Mutating a nanobody against an EF-hand domain-containing protein

The target is an EF-hand domain-containing protein from Euteleostomi, or possibly one domain of it: MSSVNRKLIQALAETISKQVKHFNKTEVECLIRGFNYLVEQNISKNTAGGLDRGRFRSILHDMFGMTDYMIMDGVFRTFDKDNDGSVSVKEWIEGLSVFLRGTLEEKIKCKLSTLLPDSYT

The binder starts as this nanobody (VHH): QVQLQESGGGLVQPGGSLRLSCAASGRISSNSFMSWFRQAPGKEREFVATATLSDGSTFYADSVQGRFTVSRDNAKNTVYLQMNSLKPEDTAVYYCAILSDRYVTEEYAYWGQGTQVTVSS

Folding the sequences together gives this model.
């Protein structure tokens, strides 16, 4: 990850961490890096970025073990607050703040950050 | 789609002040962040300051904390960087940027053309 990209993430994390519950700046930095990694896996097909419904379903299935498409789409709708069909980085972090509660929160934050290859840190 | 134009750069003596402006045109997401970066000759572009468009919160790099102030004028779609107590090490091209909320990378950000600031000892 370039030094400019790292600084962009740090700046954004400072701002988002003031606006969301349950995550401090360092945790938000990790979540932004995780979001970027998830977007990158589909960027050739979705050059606008964000997490579309199909990509979001795959994430819920692969990382959280969900299998019911109606439930997964319901979760997607709670994340996609502006209903544009794509989850932004802030929507992702806000949705995780609501979706992930209690002591499990720290384990999920660490797991999302460890999806990054060493070259991203 | 979004175009950024910096202005207000110039030559100033150490200890002096300058005020940079960044005028944005085009459609800007309410979740976007307007940031200032700078690049000195032979160095990588580095973060200076950011302002959120939604609530006006600010964040500064350690090297400029207490000397620089970022502010915005929503009516003019403009962000300002007030630079006080300038030092020769502040000499750089200063860039305004709007971060993408879909993929947080240098390549997905909107960048201005830059404005030169020279602090001559």
């Amino acid at each position: 990850m370039s030094s400019v990209n790292r600084k962009l993430i740090q700046a954004l994390a400072e701002t988002i961490s003031k606006q969301v519950k349950h995550f401090n700046k360092t945790e938000v930095e990790c979540l932004i890096r995780g979001f970027n990694y998830l977007v990158e896996q589909n960027i050739s097909k979705n050059t606008a970025g964000g997490l579309d419904r199909g990509r979001f379903r795959s994430i819920l299935h692969d990382m959280f073990g969900m299998t019911d498409y109606m439930i997964m789409d319901g979760v997607f709708r709670t994340f996609d607050k502006d209903n544009d069909g794509s989850v932004s980085v802030k929507e992702w972090i806000e949705g995780l703040s609501v979706f992930l509660r209690g002591t499990l929160e720290e384990k999920i934050k660490c797991k999302l950050s460890t999806l990054l290859p060493d070259s991203y840190t | 789609q979004v175009q950024l134009q910096e202005s207000g750069g110039g030559l100033v003596q150490p200890g002096g002040s300058l005020r940079l402006s960044c005028a944005a045109s085009g459609r800007i997401s309410s979740n976007s962040f307007m940031s200032w970066f700078r690049q000195a000759p032979g160095k990588e572009r580095e973060f200076v300051a950011t302002a959120t468009l939604s609530d006006g919160s600010t964040f500064y790099a350690d090297s400029v904390q207490g000397r620089f102030t970022v502010s915005r004028d929503n009516a003019k779609n403009t962000v300002y960087l007030q630079m006080n107590s300038l030092k020769p090490e502040d000499t750089a091209v200063y860039y305004c940027a709007i971060l993408s909320d879909r993929y947080v990378t240098e390549e997905y950000a909107y960048w201005g053309q830059g404005t030169q600031v020279t602090v001559s000892s």

The site spans helices and loops. The nanobody's framework, CDR1 and CDR2 lie along the target's N-terminal helix, around L8, A11 and L12. CDR3 reaches from there to target N36, E40 and V89, and to the loops carrying G50 and D84. Numbering is sequential along each chain and follows no antibody scheme. Mutations are always in the binder, and each variant is compared with its parent, the best design so far. All structures and outcomes here are computed, not measured.

1. Suppose I introduce R102I/Y108W. What happens to binding? Prediction: Binding decreases sharply, and the parent stays. In the parent's CDR3, R102 forms a salt bridge with target D84 and hydrogen bonds with target S86 and G50, while Y108 hydrogen-bonds to the backbone of target T47. Isoleucine has no charge and tryptophan no hydroxyl, which may explain the loss, but the variant cannot be placed reliably on the target.

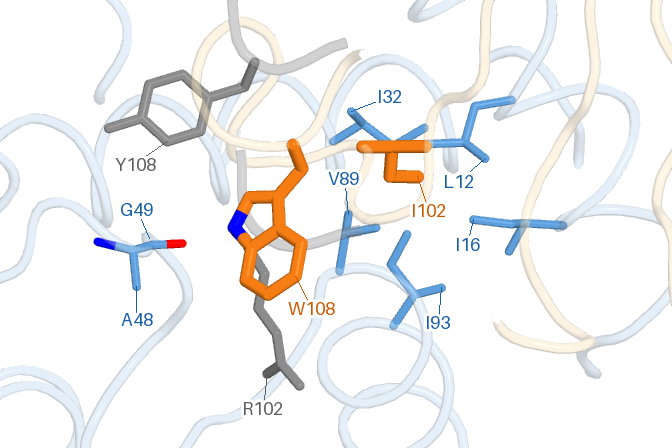
R102I/Y108W overlaid on the parent's pose, with old side chains gray, new ones orange, and target residues including L12, A48, G49 and V89 blue. These views use one predicted model apiece and draw its polar contacts as dashes; the description keeps to bonds found in a majority of the models.

2. Does binding get worse or better with S57T/F59E/R102G? Prediction: Much worse, most likely, so nothing is kept. In CDR2, S57 only grazes target T15, while F59 rests against target E14, where a glutamate could be repelled. Glycine at binder position 102 also gives up the charge that pairs with target D84. No dependable pose emerges to check either inference.

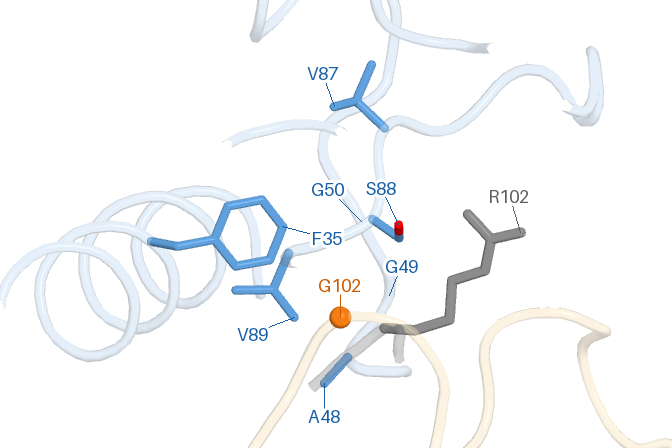
R102G beside target G49, G50, S88 and V89.

3. How does N31R/V104P compare with the parent in affinity? Prediction: It outperforms the parent and replaces it. In CDR1, N31 hardly reaches target K90, whereas R31 forms a salt bridge with target D84. In CDR3, P104 keeps valine's contacts with target L12 and V89 and its backbone hydrogen bond to N36, and trades target L8 and I32 for packing against F35 and N36. The pose shifts, bringing binder F33 from target T15 to V89. Both the added charge and a stiffer loop could contribute.

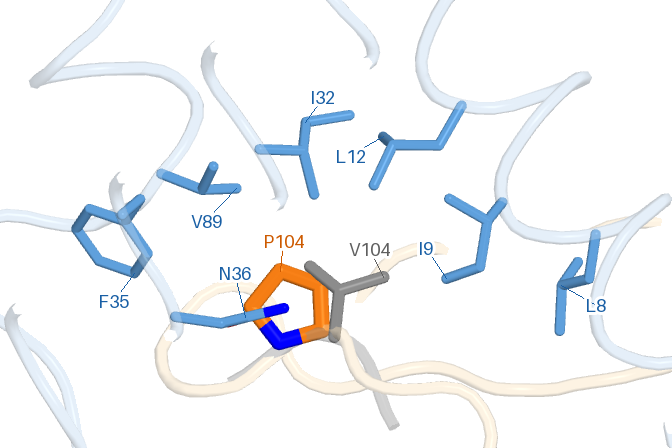
V104P among target L12, F35, N36 and V89.

4. What happens to binding if I introduce F33D/L99I/P104I? Prediction: Binding drops steeply, and the parent is unchanged. Binder F33 covers target L12 and V89, L99 in CDR3 meets target L8 and I9, and P104 sits against target F35 and N36. Aspartate would bring a charge to a hydrophobic patch, and the branched isoleucines may reshape CDR3. The model gives no trustworthy placement, so the cause remains open.

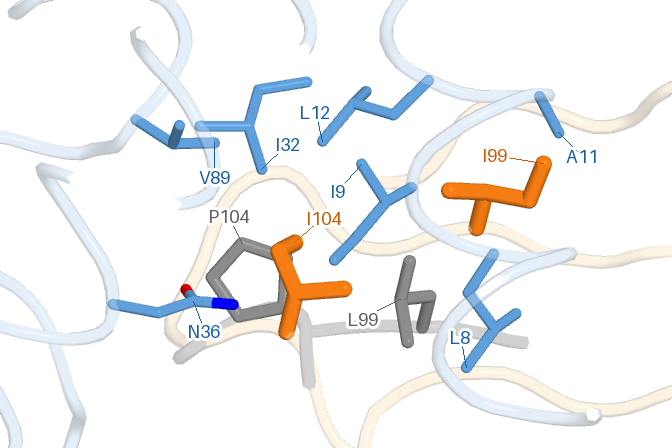
P104I/L99I near target L8, I9, L12 and N36.

5. Is binding better or worse with F33Y/I98P/P104Y? Prediction: Far worse, most likely, and the variant is dropped. Binder I98 only brushes target L8, but proline could distort the base of CDR3. Tyrosine may be too bulky where P104 meets target F35 and N36, and F33Y adds a hydroxyl near target L12 and V89. These are guesses, since the variant's pose is uncertain.

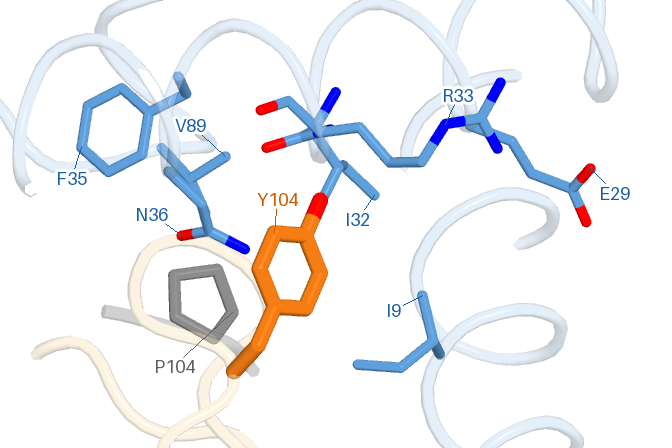
P104Y overlaid on the parent's pose, near target I32, F35, N36 and V89.

6. How does the affinity of F33Y/S57R/Y103R compare with the parent's? Prediction: It falls far short and is set aside. Binder Y33 keeps target L12 but loses V89. S57R exchanges hydrogen bonds to target Q19 and K90 for one to the K18 backbone and packing against Q19. In CDR3, Y103R turns a hydrogen bond with target E40 into a salt bridge, while framework E44 loses its bridge to target K7. The losses may outweigh the gains, but no single mutation can be blamed.

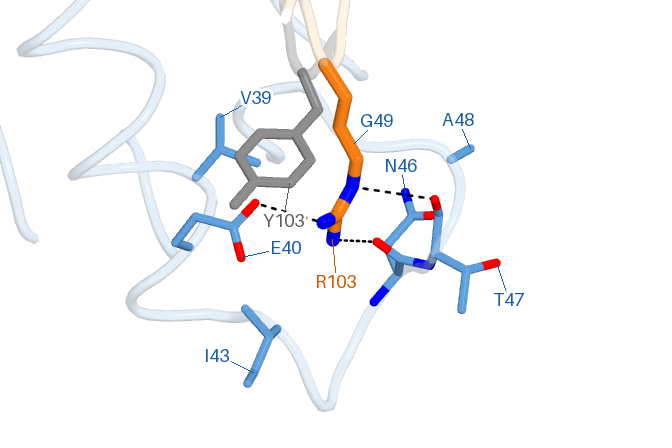
Y103R beside target V39, E40, N46 and G49.

7. Say I introduce T58Y/L99W/A109K. How does binding respond? Prediction: It decreases greatly, and the parent stands. Binder T58 in CDR2 skims target Q19, L99 fits against target L8 and I9, and A109 in CDR3 touches target N5. Each replacement is larger, so crowding against the helix is plausible, although no reliable complex is available to show it.

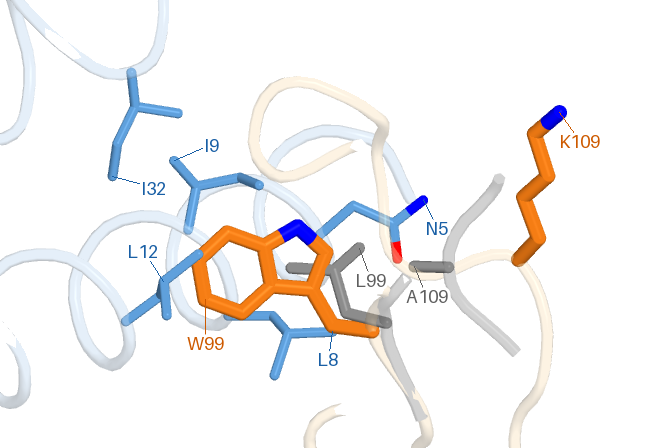
L99W/A109K overlaid on the parent's pose, near target N5, L8, I9 and L12.

8. Can you tell me whether R102K/Y103R makes binding worse or better? Prediction: Worse, most likely, so the parent stays. Binder K102 retains the salt bridge to target D84 and the backbone bond to G50, and gains a hydrogen bond to the S86 backbone, but lacks arginine's bridge to D82. Binder R103 pairs with target E40 but gives up tyrosine's packing against N36 and V39. Binder R31 also loses its bridge to target D84, so a looser hold on the acidic loop may contribute.

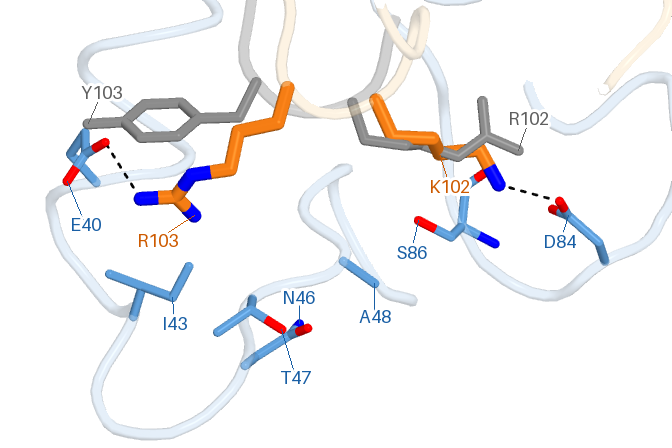
R102K/Y103R with target E40, I43, D84 and S86.

9. Where does R102K/E106V stand against the parent in affinity? Prediction: It comes out ahead and becomes the parent. Binder K102 again holds target G50, D84 and S86. In CDR3, V106 keeps glutamate's packing and backbone hydrogen bond with target N5 but leaves R6 and I9. As the pose shifts, binder F37 moves from target K7 and L8 to V4, binder D55 bonds to target Q19, and binder R31 lets go of target D84. Since K102 makes the same contacts in variant 8, the different outcome probably reflects its companion mutation.

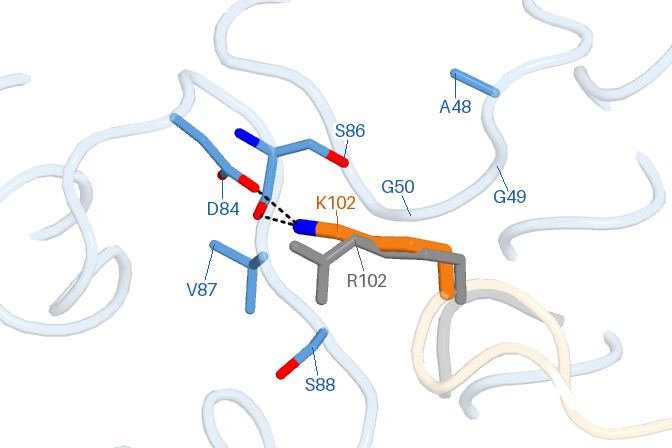
R102K among target G49, G50, D84, S86 and S88.

10. If I introduce R31K/D101V/K102I, what happens to binding? Prediction: Binding falls sharply, and none of these mutations is kept. Binder R31 only grazes the target in this parent, while D101 in CDR3 lies against target S88 and pairs backbone to backbone with V89. Valine may disturb that pairing, and isoleucine cannot replace the salt bridge from K102 to target D84. As in the earlier variants with an uncharged residue at 102, no convincing pose is found.

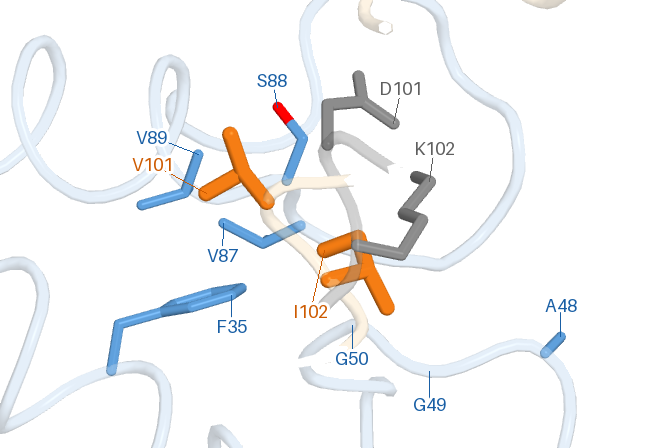
K102I/D101V overlaid on the parent's pose, near target G49, G50, S88 and V89.

11. Does F59W/K102R/Y108Q bind better or worse? Prediction: Much worse, most likely, leaving the parent in place. Binder W59 stays against target E14 but trades A11 for K18. Binder R102 keeps target G50 and D84 while losing lysine's contacts with S86 and S88. Binder Y108 touches target I43 and bonds to the T47 backbone, whereas Q108 makes no lasting contact. Any of these changes could contribute.

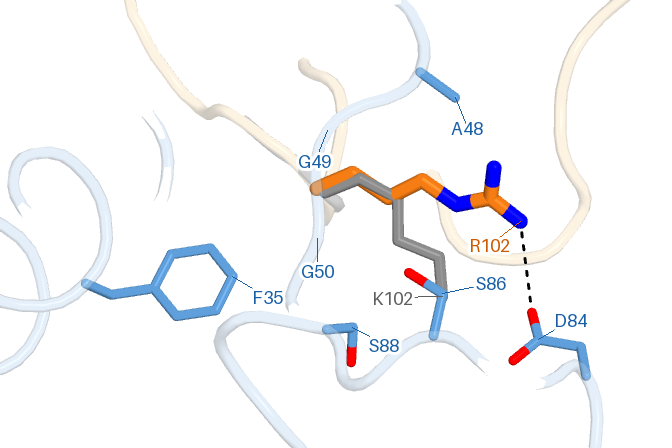
K102R beside target A48, G50, D84 and S86.

12. How does L99I/D101P measure up to the parent in affinity? Prediction: It falls far below and is discarded. Binder L99 contacts target L8, and isoleucine preserves that hydrophobic character. Proline at binder position 101 removes a backbone NH and constrains the loop where it pairs with target V89. That makes it a chemical suspect, though the variant has no dependable pose to confirm this.

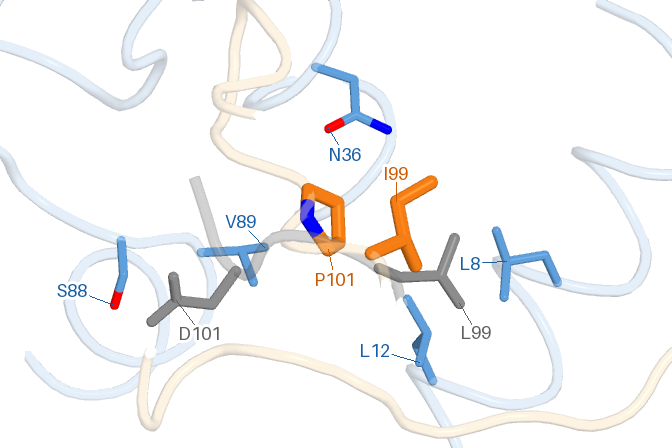
D101P/L99I overlaid on the parent's pose, near target L8, S88 and V89.

13. Suppose I make L99I/Y103R/Y108G. What happens to binding? Prediction: Binding increases, and this variant becomes the parent. Binder I99 keeps the contact with target L8. Binder R103 gives up tyrosine's packing against target N36 and V39, but stays on I43 and forms a salt bridge with E40. Binder G108 loses target I43 and T47, while binder T105 and V106 gain target N36 and V4, respectively. The charge pair may help, but it also appears in variants 6 and 8, so any benefit seems to depend on context, perhaps the room that glycine leaves.

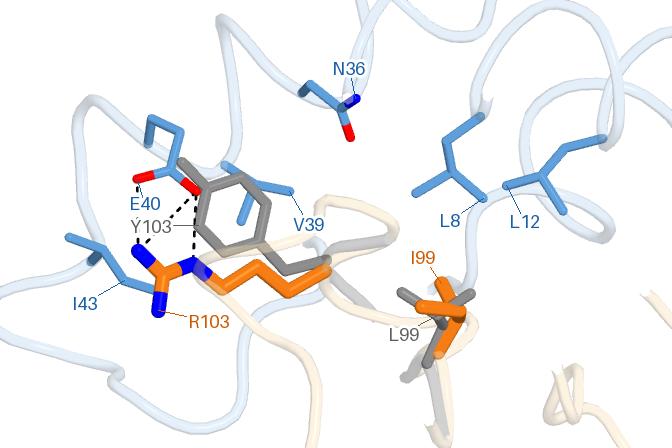
Y103R/L99I with target L8, N36, E40 and I43.

14. Will binding be worse or better with R31Q/P104E? Prediction: Far worse, most likely, so the parent is retained. In this parent, R31 forms salt bridges with target D82 and D84, whereas neutral Q31 merely skims target Q19 and K90. Binder E104 keeps the backbone bond to target N36 but puts a charge among the hydrophobic L12, F35 and V89. Lost charge pairing and a poorly solvated carboxylate are both plausible costs.

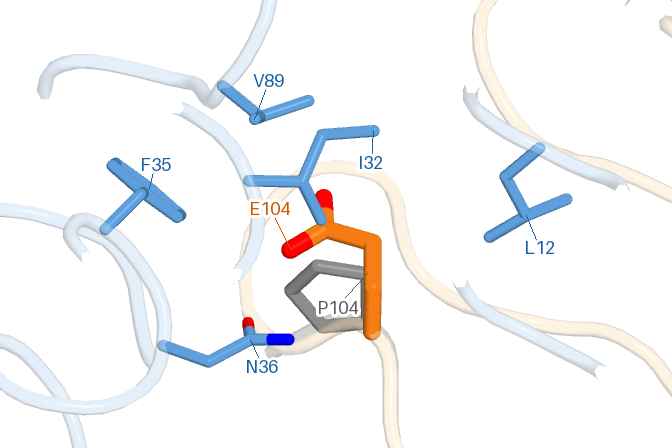
P104E among target L12, F35, N36 and V89.

15. How does I99Y/V106Y compare with the parent in affinity? Prediction: It falls far short and is not carried forward. Binder Y99 still meets target L8. Binder Y106 keeps target V4 and the backbone bond to N5, and now reaches M1. Binder P104, however, loses its backbone hydrogen bond to target N36. The larger rings may displace CDR3, but packing is gained elsewhere, and the contacts do not fully explain so large a drop.

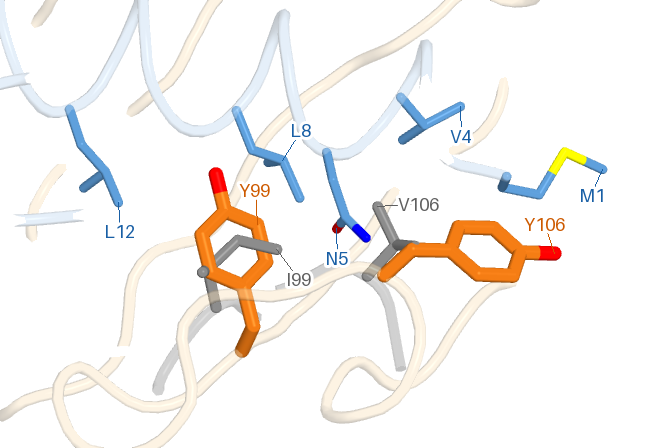
V106Y/I99Y beside target M1, V4, N5 and L8.

The best design overall is variant 13, which carries N31R/L99I/R102K/Y103R/V104P/E106V/Y108G. Its interface is modelled with confidence, and it is predicted to bind far better than the start: QVQLQESGGGLVQPGGSLRLSCAASGRISSRSFMSWFRQAPGKEREFVATATLSDGSTFYADSVQGRFTVSRDNAKNTVYLQMNSLKPEDTAVYYCAIISDKRPTVEGAYWGQGTQVTVSS

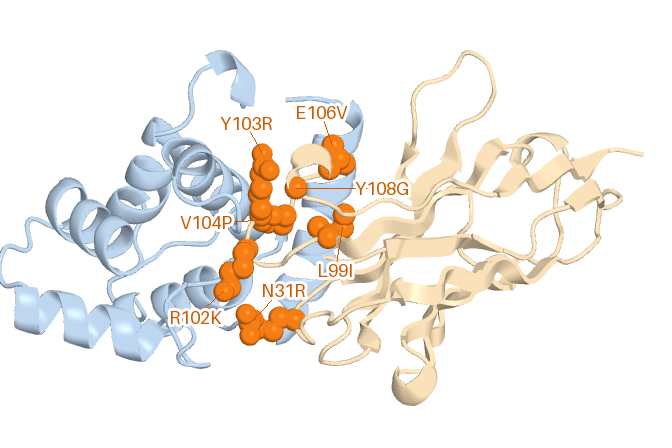
The whole final complex, with the target pale blue, the binder pale orange, and side chains that differ from the start as orange spheres.

What does this target want from a binder? The predictions favor positive side chains facing its acidic residues: arginine at binder position 31 for target D82 and D84, lysine or arginine at 102 for target D84 and, in the company of I99 and G108, arginine at 103 for target E40. They also favor a CDR3 whose backbone can hydrogen-bond from positions 101, 102, 104 and 106 to target V89, G50, N36 and N5, respectively.

Against the helices, the predictions favor compact hydrophobic binder residues: leucine or isoleucine at 99, proline or valine at 104, and valine at 106. Binder F33, F37, F47 and F59 cover the N-terminal helix, while the tyrosine at 108 can be spared in at least one setting.

The predictions disfavor variants with an uncharged residue at binder position 102, an acid at 33, 59 or 104, a large aromatic ring at 99, 104 or 106, tyrosine at 33, or valine or proline at 101. Every variant combines mutations, so these preferences are inferred from combinations.